The target was a MarR family transcriptional regulator from Nocardia.

Target sequence: MAFTESEAKVLGALSNLDPTEALAVRQLCRATRLPETSIHRALLRLSRTGLAMGTLQGPARWRCTNRGRLAITRPVYREYAGTRP

Starting nanobody, numbered sequentially along the chain: QVQLQESGGGLVQAGGSLRLSCAASGYTFDIVLTGWYRQAPGKEREFVAAISTSGGTDYADSVKGRFTISRDNAKNTVYLQMNSLKPEDTAVYYCAALSLGYDQKIYWGQGTQVTVSS

The two are predicted to dock like this:
């Protein structure tokens, strides 16, 4: 499955975190320079495909799954891997 | 709007098992995570377990190995299988669902009582 630019940016930011870390939407906005609406749409798609997972709280914090870390390592996404928030 | 209906609570002896259900209805398209919190009298509400629409799970340390969360996508229902129950598990159990909207809204059920007697 090919990622949109927003999905790749969001997944990239999450994939560079330590496994115990998670980011809120506002932190993702700052890290990716995307508006909140783009973050929400990206997280919906990434969550549905099992590449990101949120916490059951408000506001939720988001992390990359093992499947997500693997997905962002494909060469076509190289420019997004290694992005730090 | 999303409505969450819990069922399956009741009285059970220590060491026993109980299965809670949470059926979601209404506009469930944006729900990404569903799970359970519990609250005993005089204590803070605590997280129990959650499951994503893709099947990823999280558990509180206090229930790992004893409780199992699962989902039936066709029925829009999440289950909490509670085994090896202890008196300390006595609480009102609340279903909660995270919807990805503008403000990331959490919907709550009304709760179902679980009582574990010795």
């Amino acid at each position: 499955m090919a990622f949109t630019e927003s999905e790749a940016k969001v997944l990239g930011a999450l994939s560079n975190l330590d496994p115990t870390e998670a980011l809120a939407v506002r932190q993702l906005c700052r890290a990716t320079r995307l508006p909140e609406t783009s973050i929400h749409r990206a997280l919906l798609r990434l969550s549905r495909t099992g590449l990101a997972m949120g916490t059951l709280q408000g506001p939720a914090r988001w992390r990359c799954t093992n499947r997500g870390r693997l997905a962002i390592t494909r060469p076509v996404y190289r420019e997004y891997a290694g992005t730090r928030p | 709007q999303v409505q969450l209906q819990e069922s399956g609570g009741g009285l059970v002896q220590a060491g026993g098992s109980l299965r809670l259900s949470c059926a979601a209805s209404g506009y469930t398209f944006d729900i990404v995570l569903t799970g359970w919190y519990r609250q005993a009298p005089g204590k803070e509400r605590e997280f129990v377990a959650a499951i994503s629409t893709s099947g990823g799970t999280d558990y509180a340390d206090s229930v790992k190995g004893r409780f199992t969360i699962s989902r039936d996508n066709a029925k829009n229902t999440v289950y909490l299988q509670m085994n090896s129950l202890k008196p300390e598990d006595t609480a009102v159990y609340y279903c909660a669902a995270l919807s990805l909207g503008y403000d990331q809204k959490i919907y709550w059920g009304q709760g179902t009582q679980v009582t574990v007697s010795s």

Every structure and binding outcome described here was computed, and none was measured.

## Mutant 1: T34F and G35Y

T34 and G35, in the binder's CDR1, only grazed target L56. The predicted effect of T34F with G35Y was a severe impairment. No reliable pose emerged, perhaps because there was too little room for aromatic rings so near L56. The starting design remained the parent.

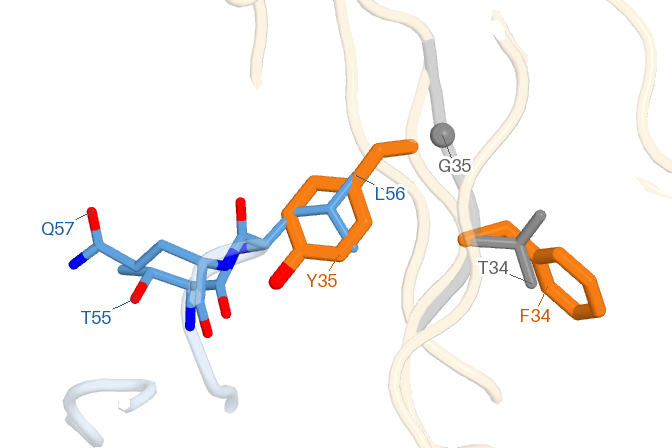
T34F and G35Y overlaid on the parent's pose near target L56, with old side chains gray, new ones orange and target residues blue. Dashes in these pictures mark polar contacts in a single prediction; the text follows the consensus of the predictions, so the two can differ.

## Mutant 2: I106W

In CDR3, I106 lay against target L56 and Q57. I106W made predicted binding much weaker. The binder could no longer be placed with confidence, and a broad, rigid indole probably fitted poorly against this target loop.

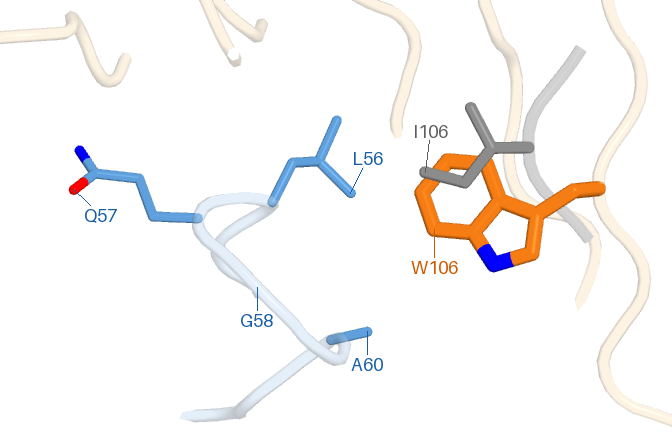
I106W beside target L56, Q57, G58 and A60.

## Mutant 3: F29E and L33P

Binder F29 rested on target R48 and hydrogen-bonded to it through the backbone, while L33 covered target T55 and L56. Modelled affinity after F29E and L33P stood far below the parent's. The pose was uncertain. Proline may have distorted CDR1, though its effect could not be separated from the glutamate's.

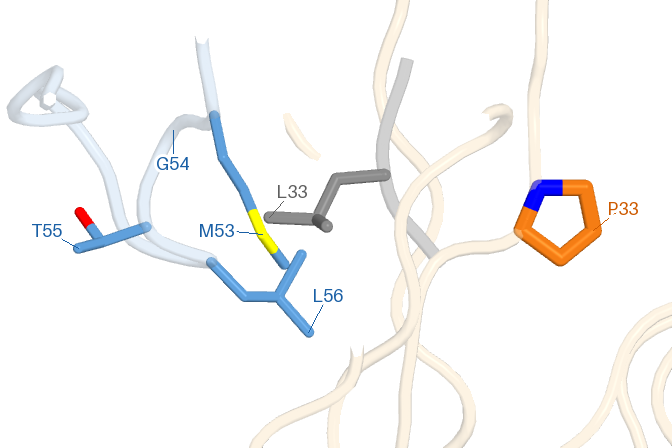
L33P overlaid on the parent's pose, with target M53 through L56.

## Mutant 4: V32L and A97M

Binder V32 sat against target S47, and A97 only brushed target L56. With V32L and A97M, binding was expected to fall sharply relative to the parent. No convincing complex formed. Both side chains grew, so crowding at the interface or within the nanobody was a plausible cause.

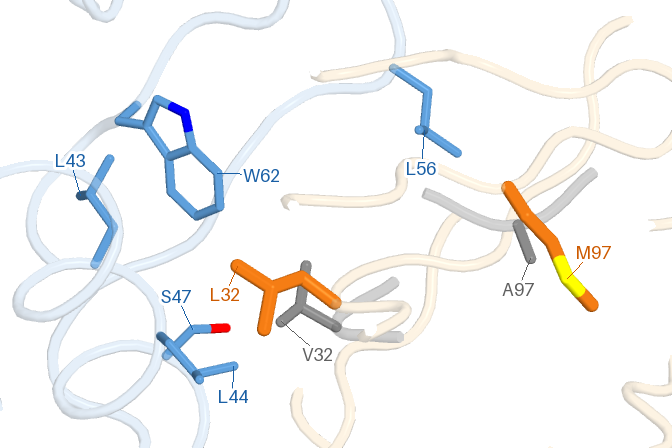
V32L and A97M with target L43, L44, S47, L56 and W62.

## Mutant 5: L100T and I106F

Binder L100 occupied a hydrophobic patch of target L43, L44 and W62, and I106 met target L56 and Q57. What L100T and I106F did was lower predicted affinity greatly. There was no dependable pose. A hydroxyl on the greasy patch could have been costly, as could another aromatic ring at 106.

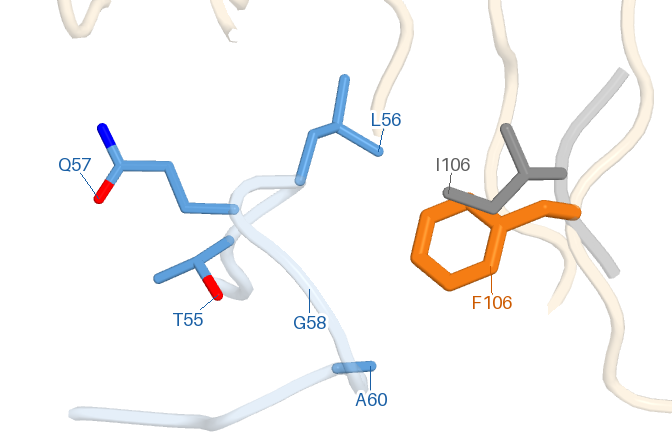
I106F beside target T55 through G58 and A60.

## Mutant 6: L33P and L100F

Binder L33 contacted target T55 and L56, while L100 touched target L43, L44 and W62. L33P with L100F was computed to be a major impairment. The binding geometry was unresolved. Either a constrained CDR1 backbone or an oversized ring on the patch might have been responsible.

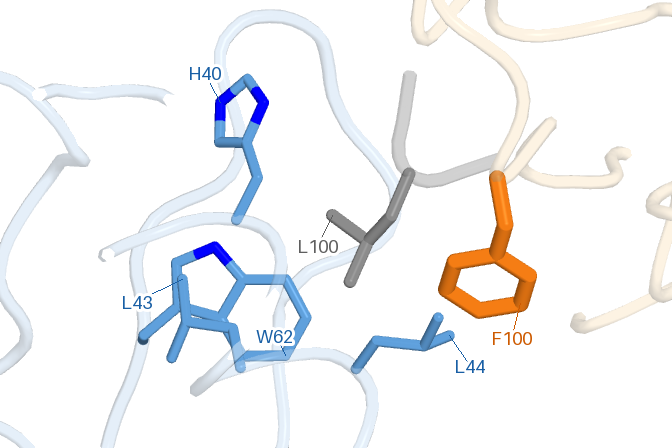
L100F overlaid on the parent's pose, with target H40, L43, L44 and W62.

## Mutant 7: T34I and S54N

Binder T34 skimmed target L56, and S54 in CDR2 lightly touched target S47 through G50. T34I and S54N made modelled binding weaker, though less drastically than the earlier mutations. No trustworthy pose resulted, and such marginal original contacts did not explain the loss.

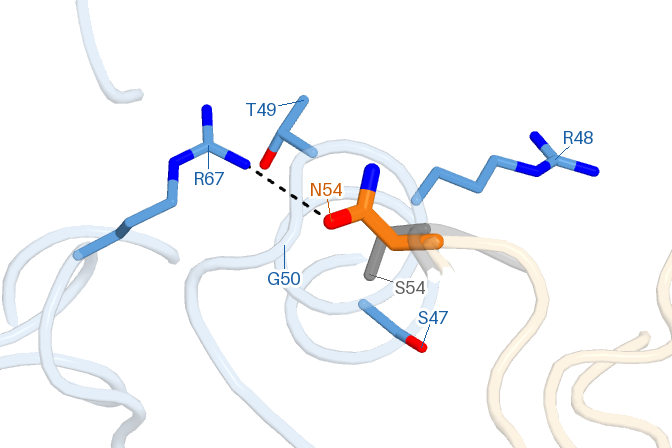
S54N near target S47 through G50 and R67.

## Mutant 8: L98A

L98 in CDR3 nestled against target A60 and W62. Predicted affinity after L98A stood far below that of the parent. The binder had no well-defined placement. Alanine was probably too short to reach the tryptophan, suggesting that this hydrophobic contact helped anchor CDR3.

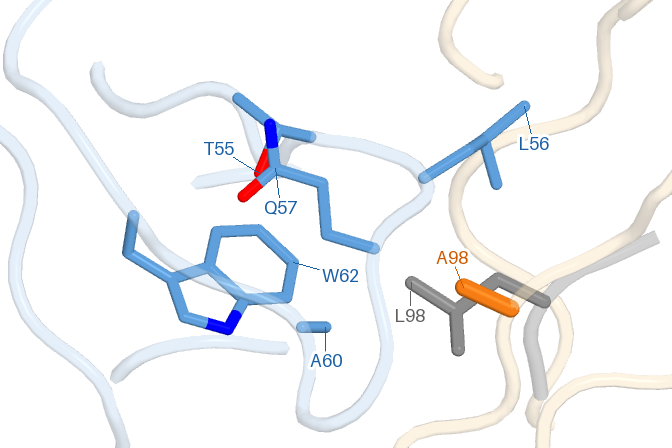
L98A with target L56, A60 and W62.

## Mutant 9: G56S and A96H

Binder G56 just reached target M53, and binder A96 sat directly against target L56. Once G56S and A96H were introduced, binding was expected to drop steeply. The pose was unreliable. Histidine may have taken space that target L56 needed, although losing a flexible CDR2 glycine could also have mattered.

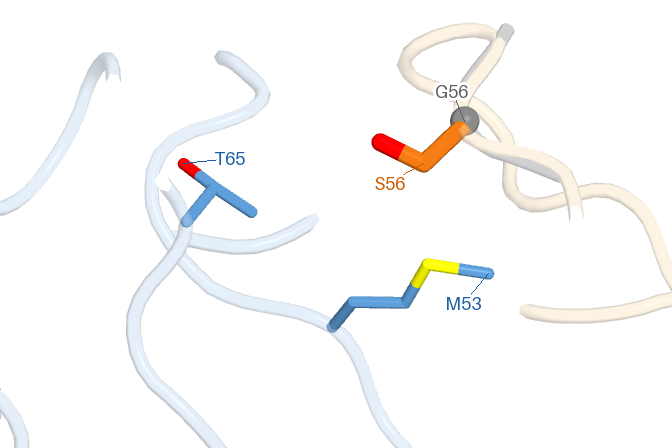
G56S overlaid on the parent's pose, near target M53 and T65.

## Mutant 10: F29Q and I106T

Binder F29 leaned on target R48, and I106 on target L56 and Q57. F29Q and I106T left predicted affinity about unchanged. Q29 gave up the packing but kept the backbone hydrogen bond to R48, T106 made no lasting contact, and binder V32 picked up target L44. Neither original side chain seemed essential, though the new contact may have compensated. The starting design stayed the parent.

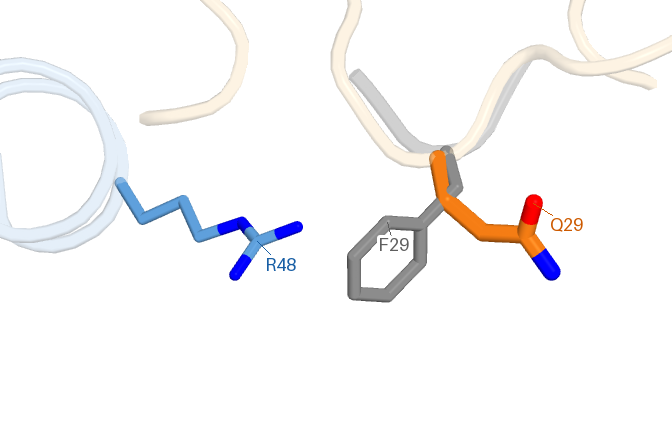
F29Q beside target R48.

## Mutant 11: L33K

Binder L33 lay over target T55 and L56. The predicted verdict on L33K was a large impairment. No credible pose was found, probably because lysine brought a charge to a spot suited to nonpolar packing, where shedding its water would be expensive.

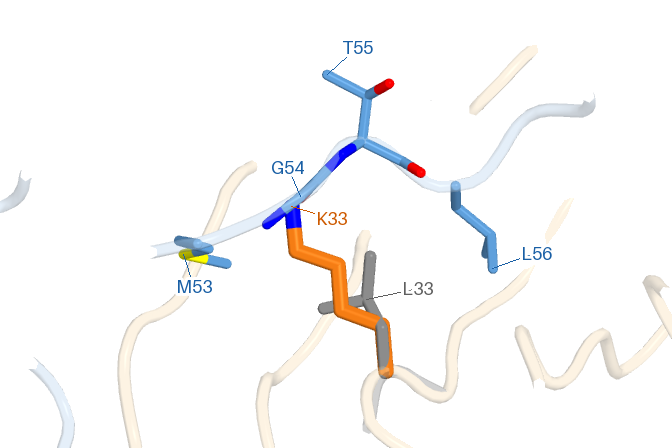
L33K overlaid on the parent's pose, with target M53 through L56.

## Mutant 12: L33F

The same binder leucine, against target T55 and L56, next became phenylalanine. L33F made computed binding far weaker. The complex was again poorly defined. Hydrophobicity alone was apparently insufficient, and the flat ring was likely the wrong size or shape.

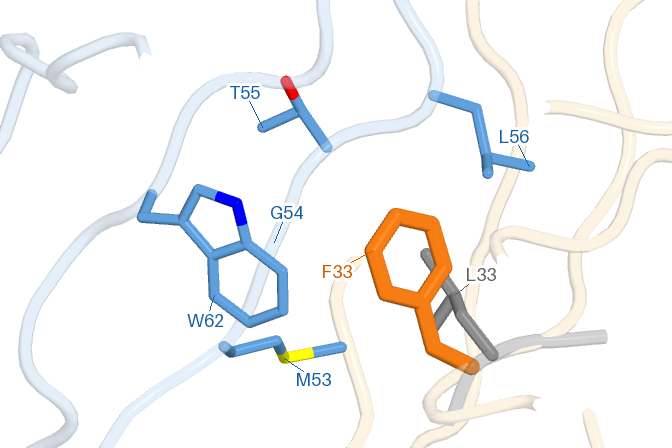
L33F with target M53 through L56 and W62.

## Mutant 13: F29L and Q104I

Binder F29 contacted target R48, and Q104 in CDR3 hydrogen-bonded to target W62. Modelled affinity after F29L and Q104I fell far short of the parent's. No pose could be trusted. Isoleucine's side chain cannot hydrogen-bond, and position 29 had already accepted glutamine, so suspicion fell on Q104I, although it was never tested alone.

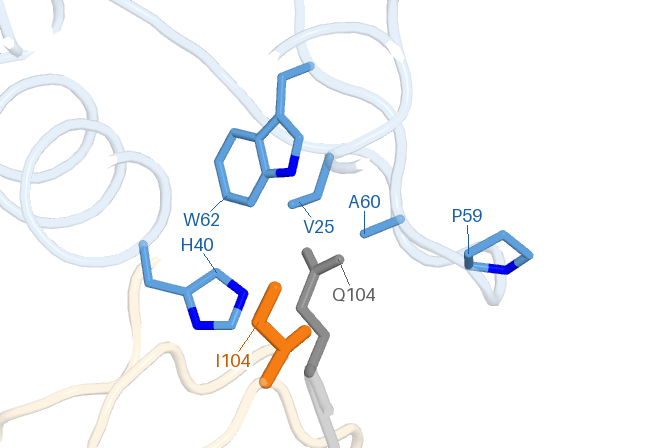
Q104I among target V25, H40, P59, A60 and W62.

## Mutant 14: L33I

Binder L33 still rested on target T55 and L56. With L33I, binding was expected to increase relative to the parent. I33 kept those contacts and added target G54. Elsewhere, binder V32 gained target L44 and W62, and Q104 reached target P59. Branching closer to the backbone may have seated CDR1 more snugly without adding bulk or charge. This mutant became the parent.

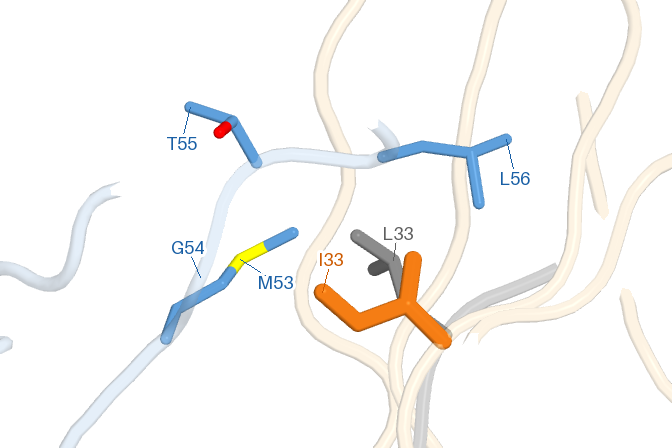
L33I against target M53 through L56.

## Mutant 15: D103R and I106R

Binder D103 hardly touched target H40, while I106 lay on target L56 and Q57. Together, D103R and I106R raised predicted affinity. R103 remained peripheral, but R106 hydrogen-bonded to the backbone of target L56 and G58. Binder Y37 also gained a bond to the G58 backbone, F47 met target Q57, and S52 met target M53. Binder Q104 lost its packing on target P59 and a bond to the backbone of target A60.

A flexible arginine offering donors to loop carbonyls could explain a gain where aromatic rings had fared badly, but the charge reversal at 103 may have contributed. Both mutations were carried forward.

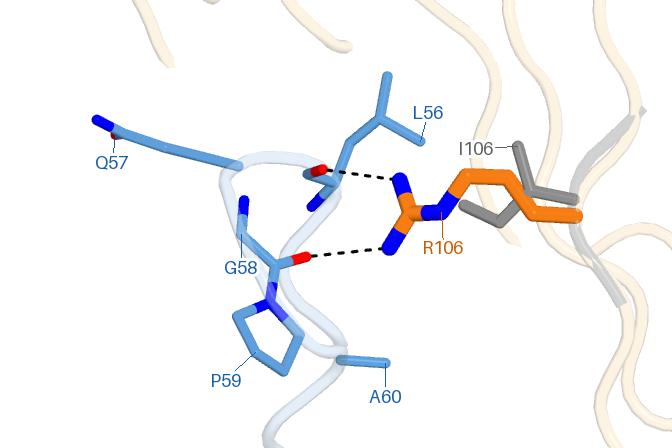
I106R alongside target L56 through A60.

## Mutant 16: F29G

In the new parent, binder F29 held target R48 only through a backbone hydrogen bond. F29G was predicted to be roughly a wash. Glycine preserved that bond, suggesting that the ring contributed little here. The parent was retained.

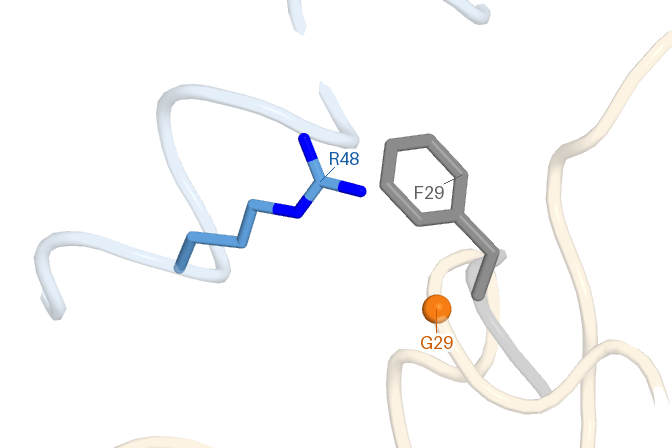
F29G next to target R48.

## Mutant 17: D30E and D58E

Binder D30 formed a salt bridge with target R48, while binder D58 only grazed target M53 in this parent. D30E and D58E made no appreciable difference to modelled binding. E30 lost the bridge and merely brushed target L44, and E58 skirted target M53 through L56. The bridge may have been worth little, as is common near solvent. Neither mutation was kept.

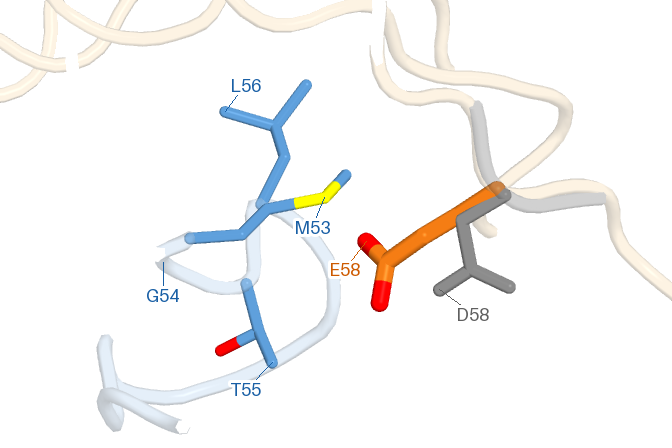
D58E near target M53 through L56.

## Mutant 18: T53V and L100V

Binder T53 lightly touched target S47 and R48, and L100 sat on target H40, L43 and W62. Predicted affinity after T53V and L100V stood above the parent's. V53 now packed against S47 and R48, while V100 kept the leucine's partners and added target L44. Binder F29 also gained L44, and target W62 received packing from L98 and a hydrogen bond from Q104.

Exchanging a hydroxyl for a methyl at 53 and shortening 100 may have let the loops settle against the target helix, though neither change was isolated. Both were kept.

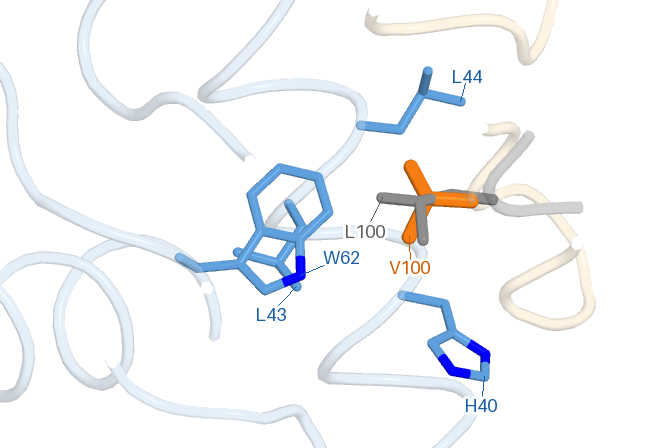
L100V against target H40, L43, L44 and W62.

## What the target wanted

The best design combined L33I, T53V, L100V, D103R and I106R. Its interface was modelled confidently, and its predicted binding was far better than the starting design's.

Final sequence: QVQLQESGGGLVQAGGSLRLSCAASGYTFDIVITGWYRQAPGKEREFVAAISVSGGTDYADSVKGRFTISRDNAKNTVYLQMNSLKPEDTAVYYCAALSVGYRQKRYWGQGTQVTVSS

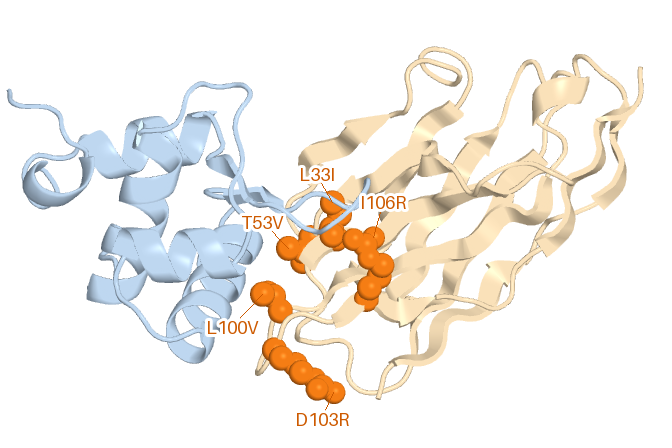
The final complex, with the target pale blue, the binder pale orange and the mutated side chains as orange spheres.

The predictions favored surrounding target L56 with binder I33, Y37, F47 and the small A50 and A96, while Y37 and R106 hydrogen-bonded to that loop's backbone. On the target surface around L43, L44, S47 and W62, they favored compact aliphatic side chains at binder 32, 53 and 100, a full-length leucine at 98, and a hydrogen-bonding glutamine at 104. Binder position 29 was permissive, apparently contributing mainly its backbone.

The predictions argued against lysine or phenylalanine at binder 33, tryptophan at 106 and truncation at 98. Paired mutations also cast doubt, less conclusively, on proline at 33, polar or aromatic residues at 100, a nonpolar residue at 104, and added bulk around target L56.